User: The target is the transcriptional regulator Spx from Bacillota.

Target sequence: MVVLYNYPGCASGRKAKKWLSDHQIQYKEKDISKVFLTKKEIQNLLAKTENGTEDIISNKSNVYKKEESRINDLSISQLIKLIQEQPTILKRPIIINRDKMVVGYDEDELTIIIPKEKRARSTEINYHII

Starting nanobody, numbered sequentially along the chain: QVQLQESGGGLVQTGGSLRLSCKASGRTSSIAAMAWSRQAPGKQREFVASIYWVLGTTYYSGSVKGRFTVSRDNAKETVYLQMNDLKPEDSAVYYCAAAVLDDDGTFASKFGYWGRGTQVTVSS

Here is the predicted structure of the unmutated complex.
């Protein structure tokens, strides 16, 4: 099941939802302004980063701009608690499919994380309709 | 599981100052944020200020920004609201609220714990 972490008013989030819908991909949307992120959910996000926490932490967020140097000094445990307190620090959208993560809207990356059956099905449909 | 007690309310003249306190007790180690709200007669409760635990980050409503300061004393598990340049429209019951992570580390509710409130009255 594909999971989309999003925040209302995010243009990239709207693009991601349209792409998923256009490709008939079932997904669960989590509005991070309304749903609580568990410690386990945040640990799973962090485990999927390639370049560390900067993969998911928005340097454009108000809390980051206010507290950049102090954020960089936090332990992982403190960073998880900060994300729980103020989830607007996260980059948006975040799309998860099993062990794979895409941050932001990126069609090429989304194609990579989508189940092969659904990508192949779209191609097969075009091929067989003729 | 967390109890909150406000104090420091009272009667003050326009332009005066007042300091509210909110002491937290019980399972205070799970507090992630505290906030002040207020409610005047015939009005809905409105946000005043908040302070978050990890970085001490503060937020203010536009109506109080520059006049009110929220702060925290970790040693006493107390949050303060310093109110300066008070105006008659600041008259209200002021409530303290806490946001608490539950035992599994989830954020149980945004601000699920509330005090009884303290009355602030600003006279002309």
């Amino acid at each position: 099941m594909v999971v989309l972490y999003n925040y209302p008013g995010c243009a990239s989030g709207r693009k991601a939802k349209k792409w998923l819908s256009d490709h008939q991909i079932q997904y669960k949307e989590k509005d991070i302004s309304k749903v609580f992120l568990t410690k386990k959910e945040i640990q799973n996000l962090l485990a999927k980063t390639e370049n560390g926490t900067e993969d998911i932490i928005s340097n454009k967020s108000n809390v980051y701009k206010k507290e950049e140097s102090r954020i960089n000094d936090l332990s992982i445990s403190q960073l998880i608690k900060l994300i729980q307190e103020q989830p607007t620090i996260l980059k948006r959208p975040i799309i998860i499919n099993r062990d794979k993560m895409v941050v932001g809207y990126d069609e090429d990356e989304l194609t990579i994380i989508i189940p092969k059956e659904k990508r192949a099905r779209s191609t097969e449909i075009n091929y067989h309709i003729i | 599981q967390v109890q909150l007690q406000e104090s420091g309310g009272g009667l003050v003249q326009t332009g005066g100052s007042l300091r509210l306190s909110c002491k937290a007790s019980g399972r205070t180690s799970s507090i992630a944020a505290m906030a002040w709200s207020r409610q005047a007669p015939g009005k809905q409760r409105e946000f005043v200020a908040s302070i978050y635990w990890v970085l001490g980050t503060t937020y203010y409503s536009g109506s109080v920004k520059g006049r009110f300061t929220v702060s925290r004393d970790n040693a006493k598990e107390t949050v303060y609201l310093q109110m300066n340049d008070l105006k008659p429209e600041d008259s209200a019951v002021y409530y303290c609220a806490a946001a608490v992570l539950d035992d599994d580390g989830t954020f149980a509710s945004k601000f699920g714990y509330w005090g009884r409130g303290t009355q602030v009255t600003v006279s002309s």

Expert: All structures and binding outcomes here are predictions, with no measurements behind them.

User: Classify the nanobody's Y52F mutant as affinity-enhancing, affinity-reducing, or neutral.

Expert: Strongly affinity-reducing, by prediction. Tyr52 in CDR2 rests against Spx Glu85 and Gln86. Phenylalanine keeps the ring and drops only the hydroxyl, yet no reliable pose emerges. The contacts don't explain why.

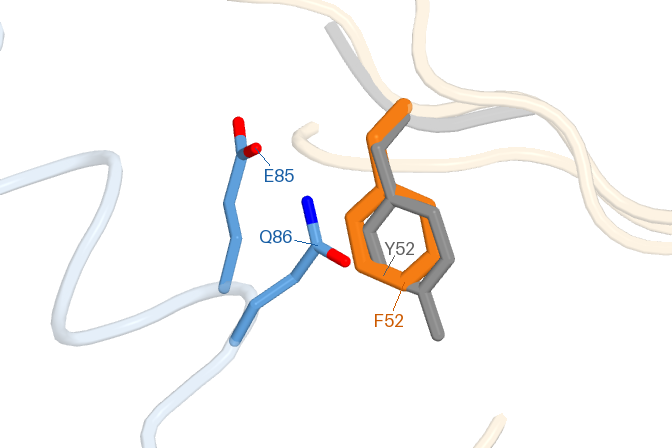
Y52F overlaid on the incumbent's pose near Spx Glu85 and Gln86, with the old side chain gray, the new orange and target residues blue. Dashes in these pictures mark polar contacts in a single prediction; the text follows the consensus of the predictions, so the two can differ.

User: Comment on whether S109G favours or disfavours binding.

Expert: It heavily disfavours predicted binding. Ser109 in CDR3 has no steady target contact, but the mutant's placement becomes uncertain. Glycine may make the loop too flexible.

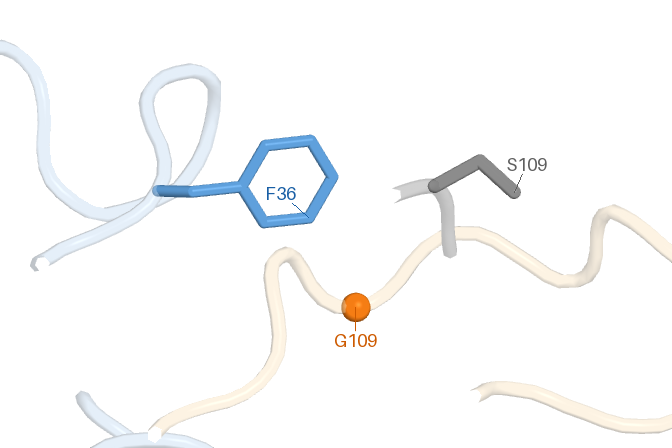
S109G overlaid on the incumbent's pose near Spx Phe36.

User: How would S30R with V54L change the interaction?

Expert: They are expected to weaken it greatly. Ser30 in CDR1 makes no lasting contact, while Val54 in CDR2 meets Spx Leu74, Lys81, Leu82 and Glu85, with a backbone hydrogen bond to the last. The mutant has no dependable pose, and neither mutation can be blamed alone.

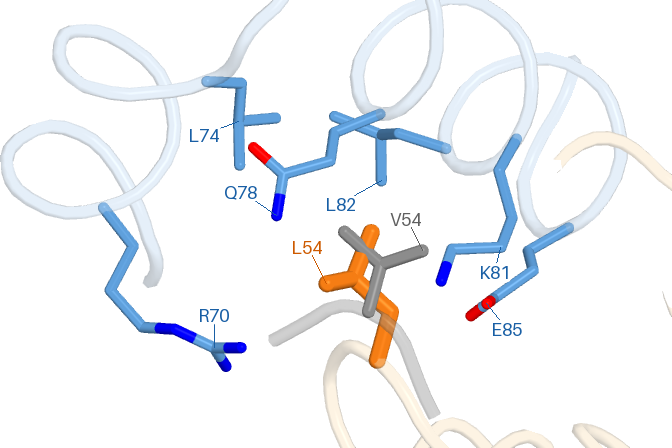
V54L among Spx Leu74, Lys81, Leu82 and Glu85.

User: Does Y52K with L55Y cost us anything in binding?

Expert: Yes, much of the predicted binding is lost. Leu55 in CDR2 nestles among Spx Glu67, Arg70, Ile71, Leu74 and Leu82. Tyrosine may crowd that site, while lysine removes the ring beside Spx Glu85. Neither finds a clear placement.

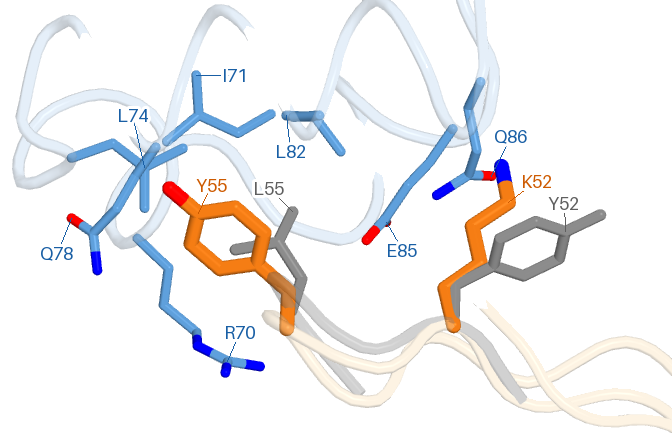
L55Y and Y52K overlaid on the incumbent's pose near Spx Arg70, Leu82 and Glu85.

User: Is F107G an upgrade?

Expert: No, a predicted downgrade. Phe107 in CDR3 leans on Spx Phe36. Glycine removes that aromatic pairing and may loosen the loop, which could explain the uncertain pose.

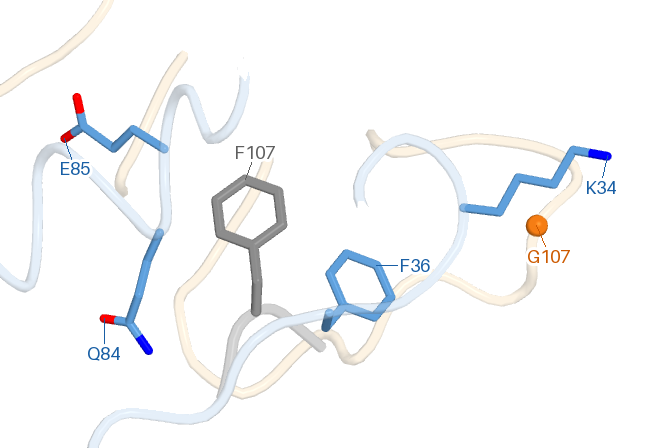
F107G overlaid on the incumbent's pose near Spx Lys34 and Phe36.

User: Judge the A32T, Y52D mutant: does binding drop?

Expert: Yes, modelled binding drops sharply, with no convincing pose. Ala32 in CDR1 and Tyr52 both touch Spx Glu85. Aspartate could repel that glutamate, and threonine could crowd it.

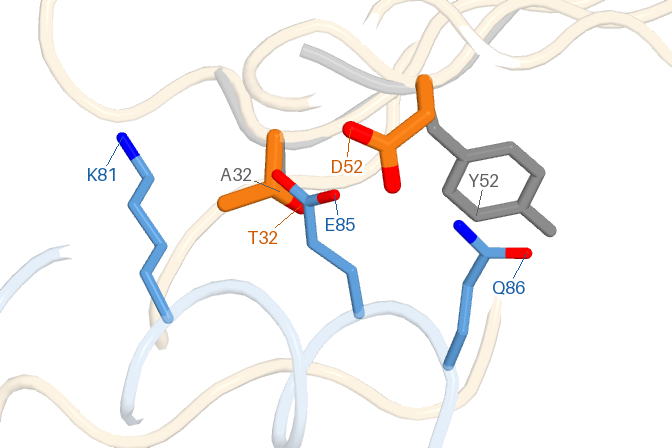
Y52D and A32T overlaid on the incumbent's pose near Spx Glu85 and Gln86.

User: How would you classify L55Y with F107L?

Expert: As strongly affinity-reducing in the prediction. The binder's Leu55 contacts around Spx Leu82 and its Phe107 contact with Spx Phe36 give way to an unresolved pose. Both mutants carrying Tyr55 fare badly, suggesting excess bulk, though neither isolates it.

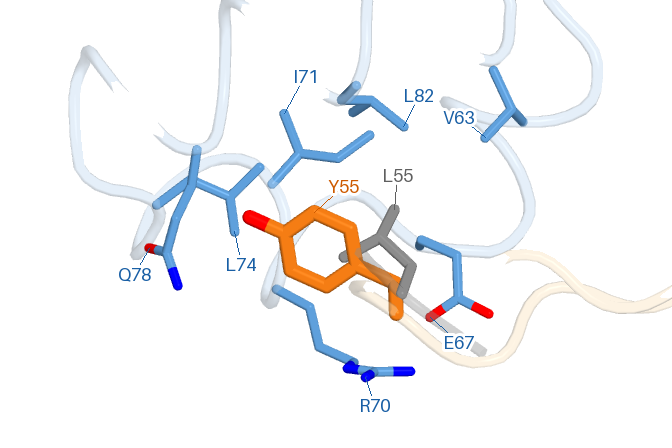
L55Y overlaid on the incumbent's pose among Spx Glu67, Arg70, Ile71 and Leu82.

User: Does Y59I with F107M favour or disfavour binding?

Expert: It greatly disfavours computed binding, so the starting design remains the incumbent. Tyr59 in CDR2 hydrogen-bonds to Spx Gln86, which isoleucine's side chain cannot do, and methionine removes the ring facing Spx Phe36. Either loss might explain the unsettled pose.

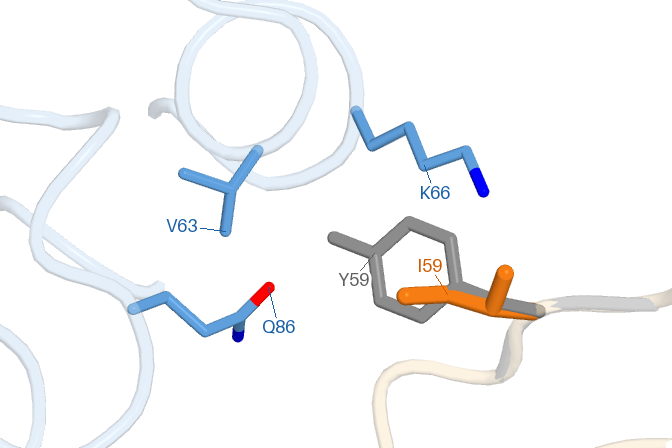
Y59I overlaid on the incumbent's pose near Spx Lys66 and Gln86.

User: How would Y52F with L101I change the interaction?

Expert: They are predicted to strengthen it, and this mutant becomes the incumbent. Phe52 still meets Spx Glu85 and Gln86, and Ile101 in CDR3 meets Spx Gln84 as leucine does. The binder's Thr57 gains a hydrogen bond to Spx Glu67, its Tyr59 reaches Spx Lys66, and its Leu55 leaves Spx Ile71. Since Y52F alone fares badly, L101I makes the difference here, perhaps because branching nearer the backbone adjusts the fit.

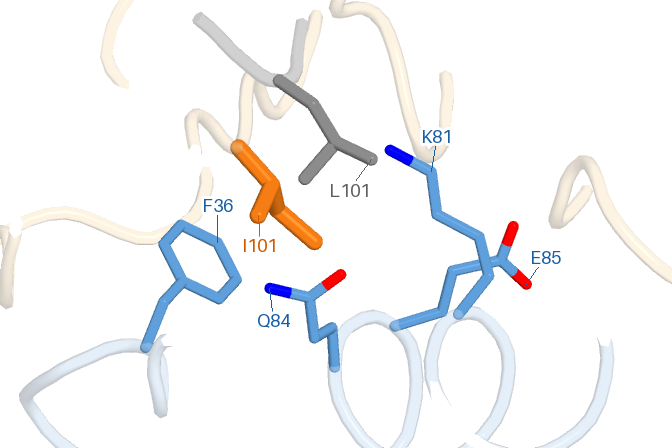
L101I beside Spx Phe36, Gln84 and Glu85.

User: Does I101L with S109I cost us anything?

Expert: Yes, a great deal of predicted binding, along with a reliable pose. Restoring leucine opposite Spx Gln84 recreates the poor Y52F background, which may be explanation enough. The binder's Ser109 only grazes Spx Phe36, and isoleucine's separate effect there is unknown.

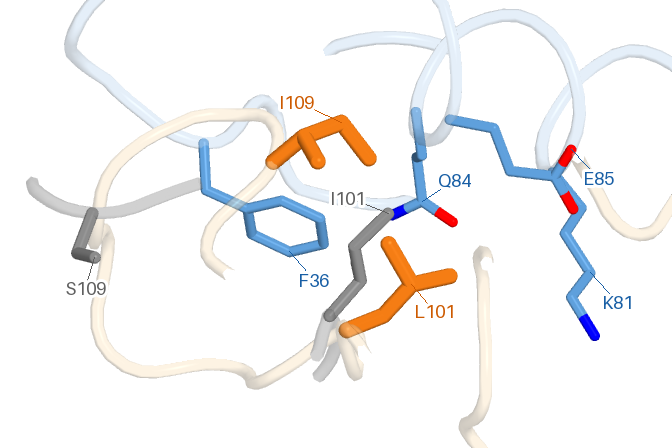
I101L and S109I near Spx Phe36 and Gln84.

User: Is L55I with I101V an upgrade?

Expert: No, a steep predicted downgrade, with no clear docking. The binder's Leu55 fits against Spx Glu67, Arg70, Leu74 and Leu82, and its Ile101 against Spx Gln84. Both replacements stay hydrophobic, so shape or reach probably matters at one site or both.

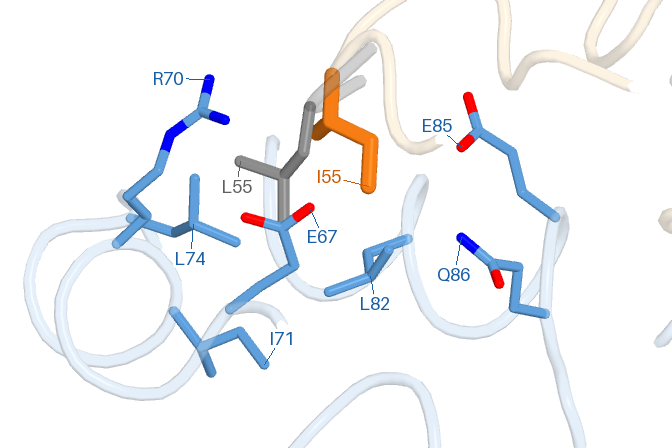
L55I overlaid on the incumbent's pose among Spx Glu67, Arg70 and Leu82.

User: Judge V54K with I101H: does binding drop?

Expert: Yes, computed binding plunges, and the pose is uncertain. Lysine brings charge to where the binder's Val54 touches Spx Leu74 and Lys81, possibly repelling the latter. Histidine puts a polar ring in place of the aliphatic contact with Spx Gln84.

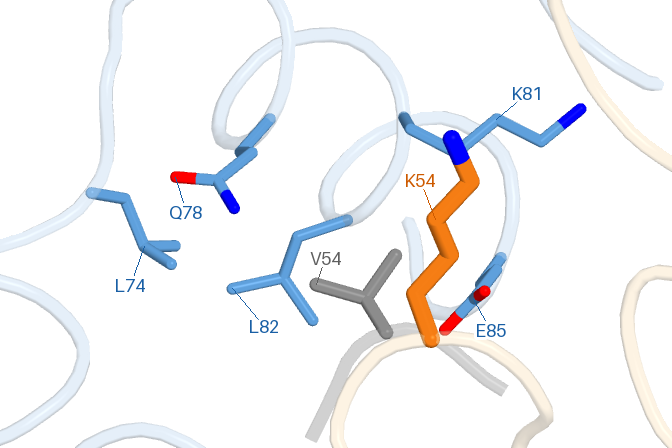
V54K overlaid on the incumbent's pose near Spx Leu74, Lys81 and Leu82.

User: Classify the G105F, S109D mutant.

Expert: Affinity-enhancing, by prediction, so both CDR3 mutations join the incumbent. Gly105 only brushes Spx Thr38, whereas Phe105 lies against Spx Phe36. Asp109 gives up serine's faint contact with that ring. The aromatic pairing is a plausible cause, but neither mutation is isolated.

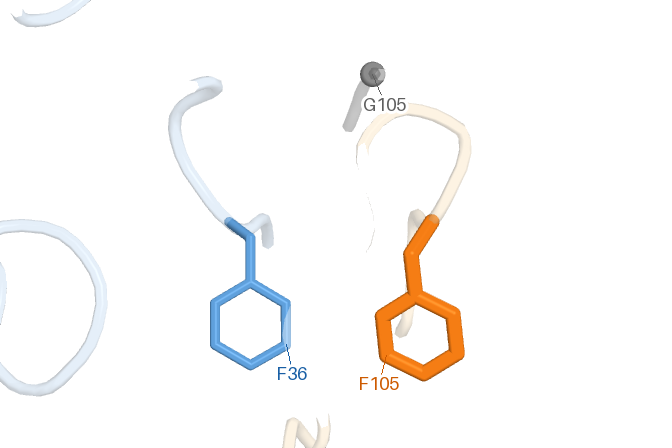
G105F beside Spx Phe36, with the old binder overlaid on the new pose.

User: Comment on whether L55P with F107V favours binding.

Expert: It strongly disfavours modelled binding, leaving no trustworthy pose. The binder's Leu55 has a backbone hydrogen bond to Spx Arg70, which proline, rigid and lacking an amide hydrogen, could disrupt. Its Phe107 now only skims Spx Lys34, though valine may contribute too.

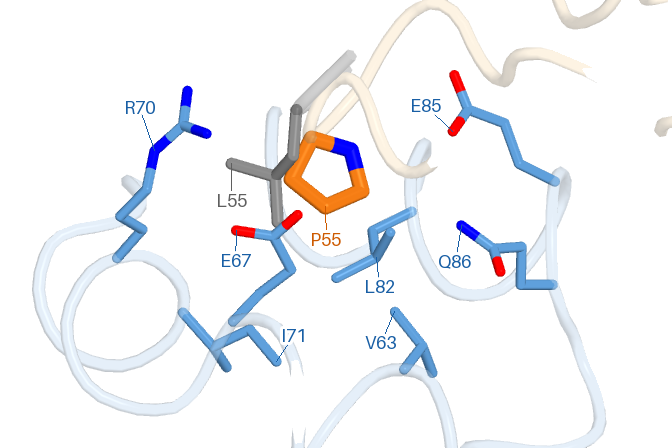
L55P overlaid on the incumbent's pose near Spx Glu67, Arg70 and Leu82.

User: How would V54L alone change the interaction?

Expert: It is expected to strengthen it, and is carried forward. Leu54 trades valine's contacts with Spx Leu74 and Lys81 for Gln78, keeping Leu82 and the backbone hydrogen bond to Glu85. The binder's Thr57 gains contact with Spx Lys66, while its Trp53 loses a backbone hydrogen bond to Spx Glu85. Leucine's longer reach seems useful here, so the earlier loss may reflect S30R or the different background.

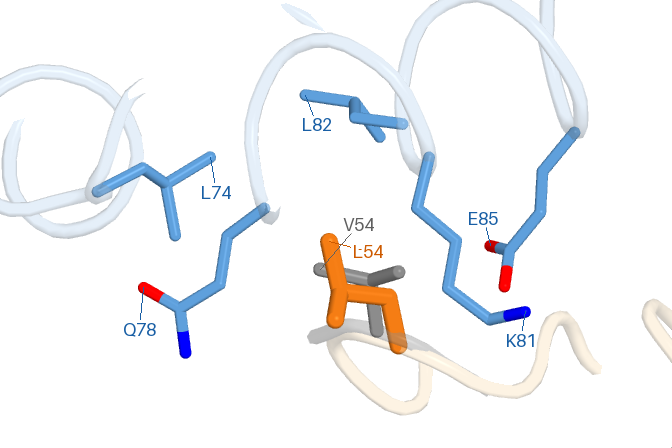
V54L among Spx Gln78, Leu82 and Glu85.

User: Which design is best overall?

Expert: The incumbent, carrying Y52F, V54L, L101I, G105F and S109D. It is predicted to bind far better than the start, with moderate confidence in its interface.

Final sequence: QVQLQESGGGLVQTGGSLRLSCKASGRTSSIAAMAWSRQAPGKQREFVASIFWLLGTTYYSGSVKGRFTVSRDNAKETVYLQMNDLKPEDSAVYYCAAAVIDDDFTFADKFGYWGRGTQVTVSS

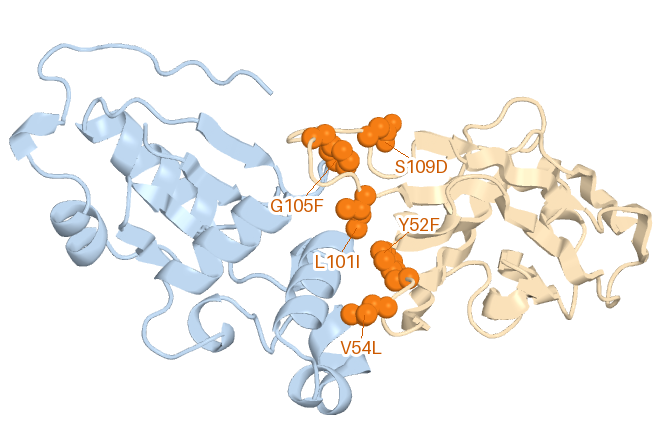
The final complex, with Spx pale blue, the nanobody pale orange and side chains that differ from the start as orange spheres.

User: What does this target want from a binder?

Expert: The predictions favour a closely fitted, largely hydrophobic CDR2. Leu54 and Leu55 cover Spx Leu82 and make backbone hydrogen bonds to Spx Glu85 and Arg70. Position 52 suits an aromatic ring, with phenylalanine succeeding only alongside Ile101. Thr57 and Tyr59 supply hydrogen bonds to Spx Glu67 and Gln86, and Thr58 a backbone one to Spx Lys66.

In CDR3, they favour Ile101 against Spx Phe36, Gln84 and Glu85. Asp103 hydrogen-bonds to Spx Gln84, Phe107 meets Spx Val35, and Lys110 meets Spx Phe36. Phe105 and Asp109 help as a pair, though neither keeps a steady contact in the final model.

They argue against glycine at binder positions 107 and 109. Less directly, from paired mutations, they discourage charge at 52 or 54 and replacing Leu55, Tyr59 or Ile101.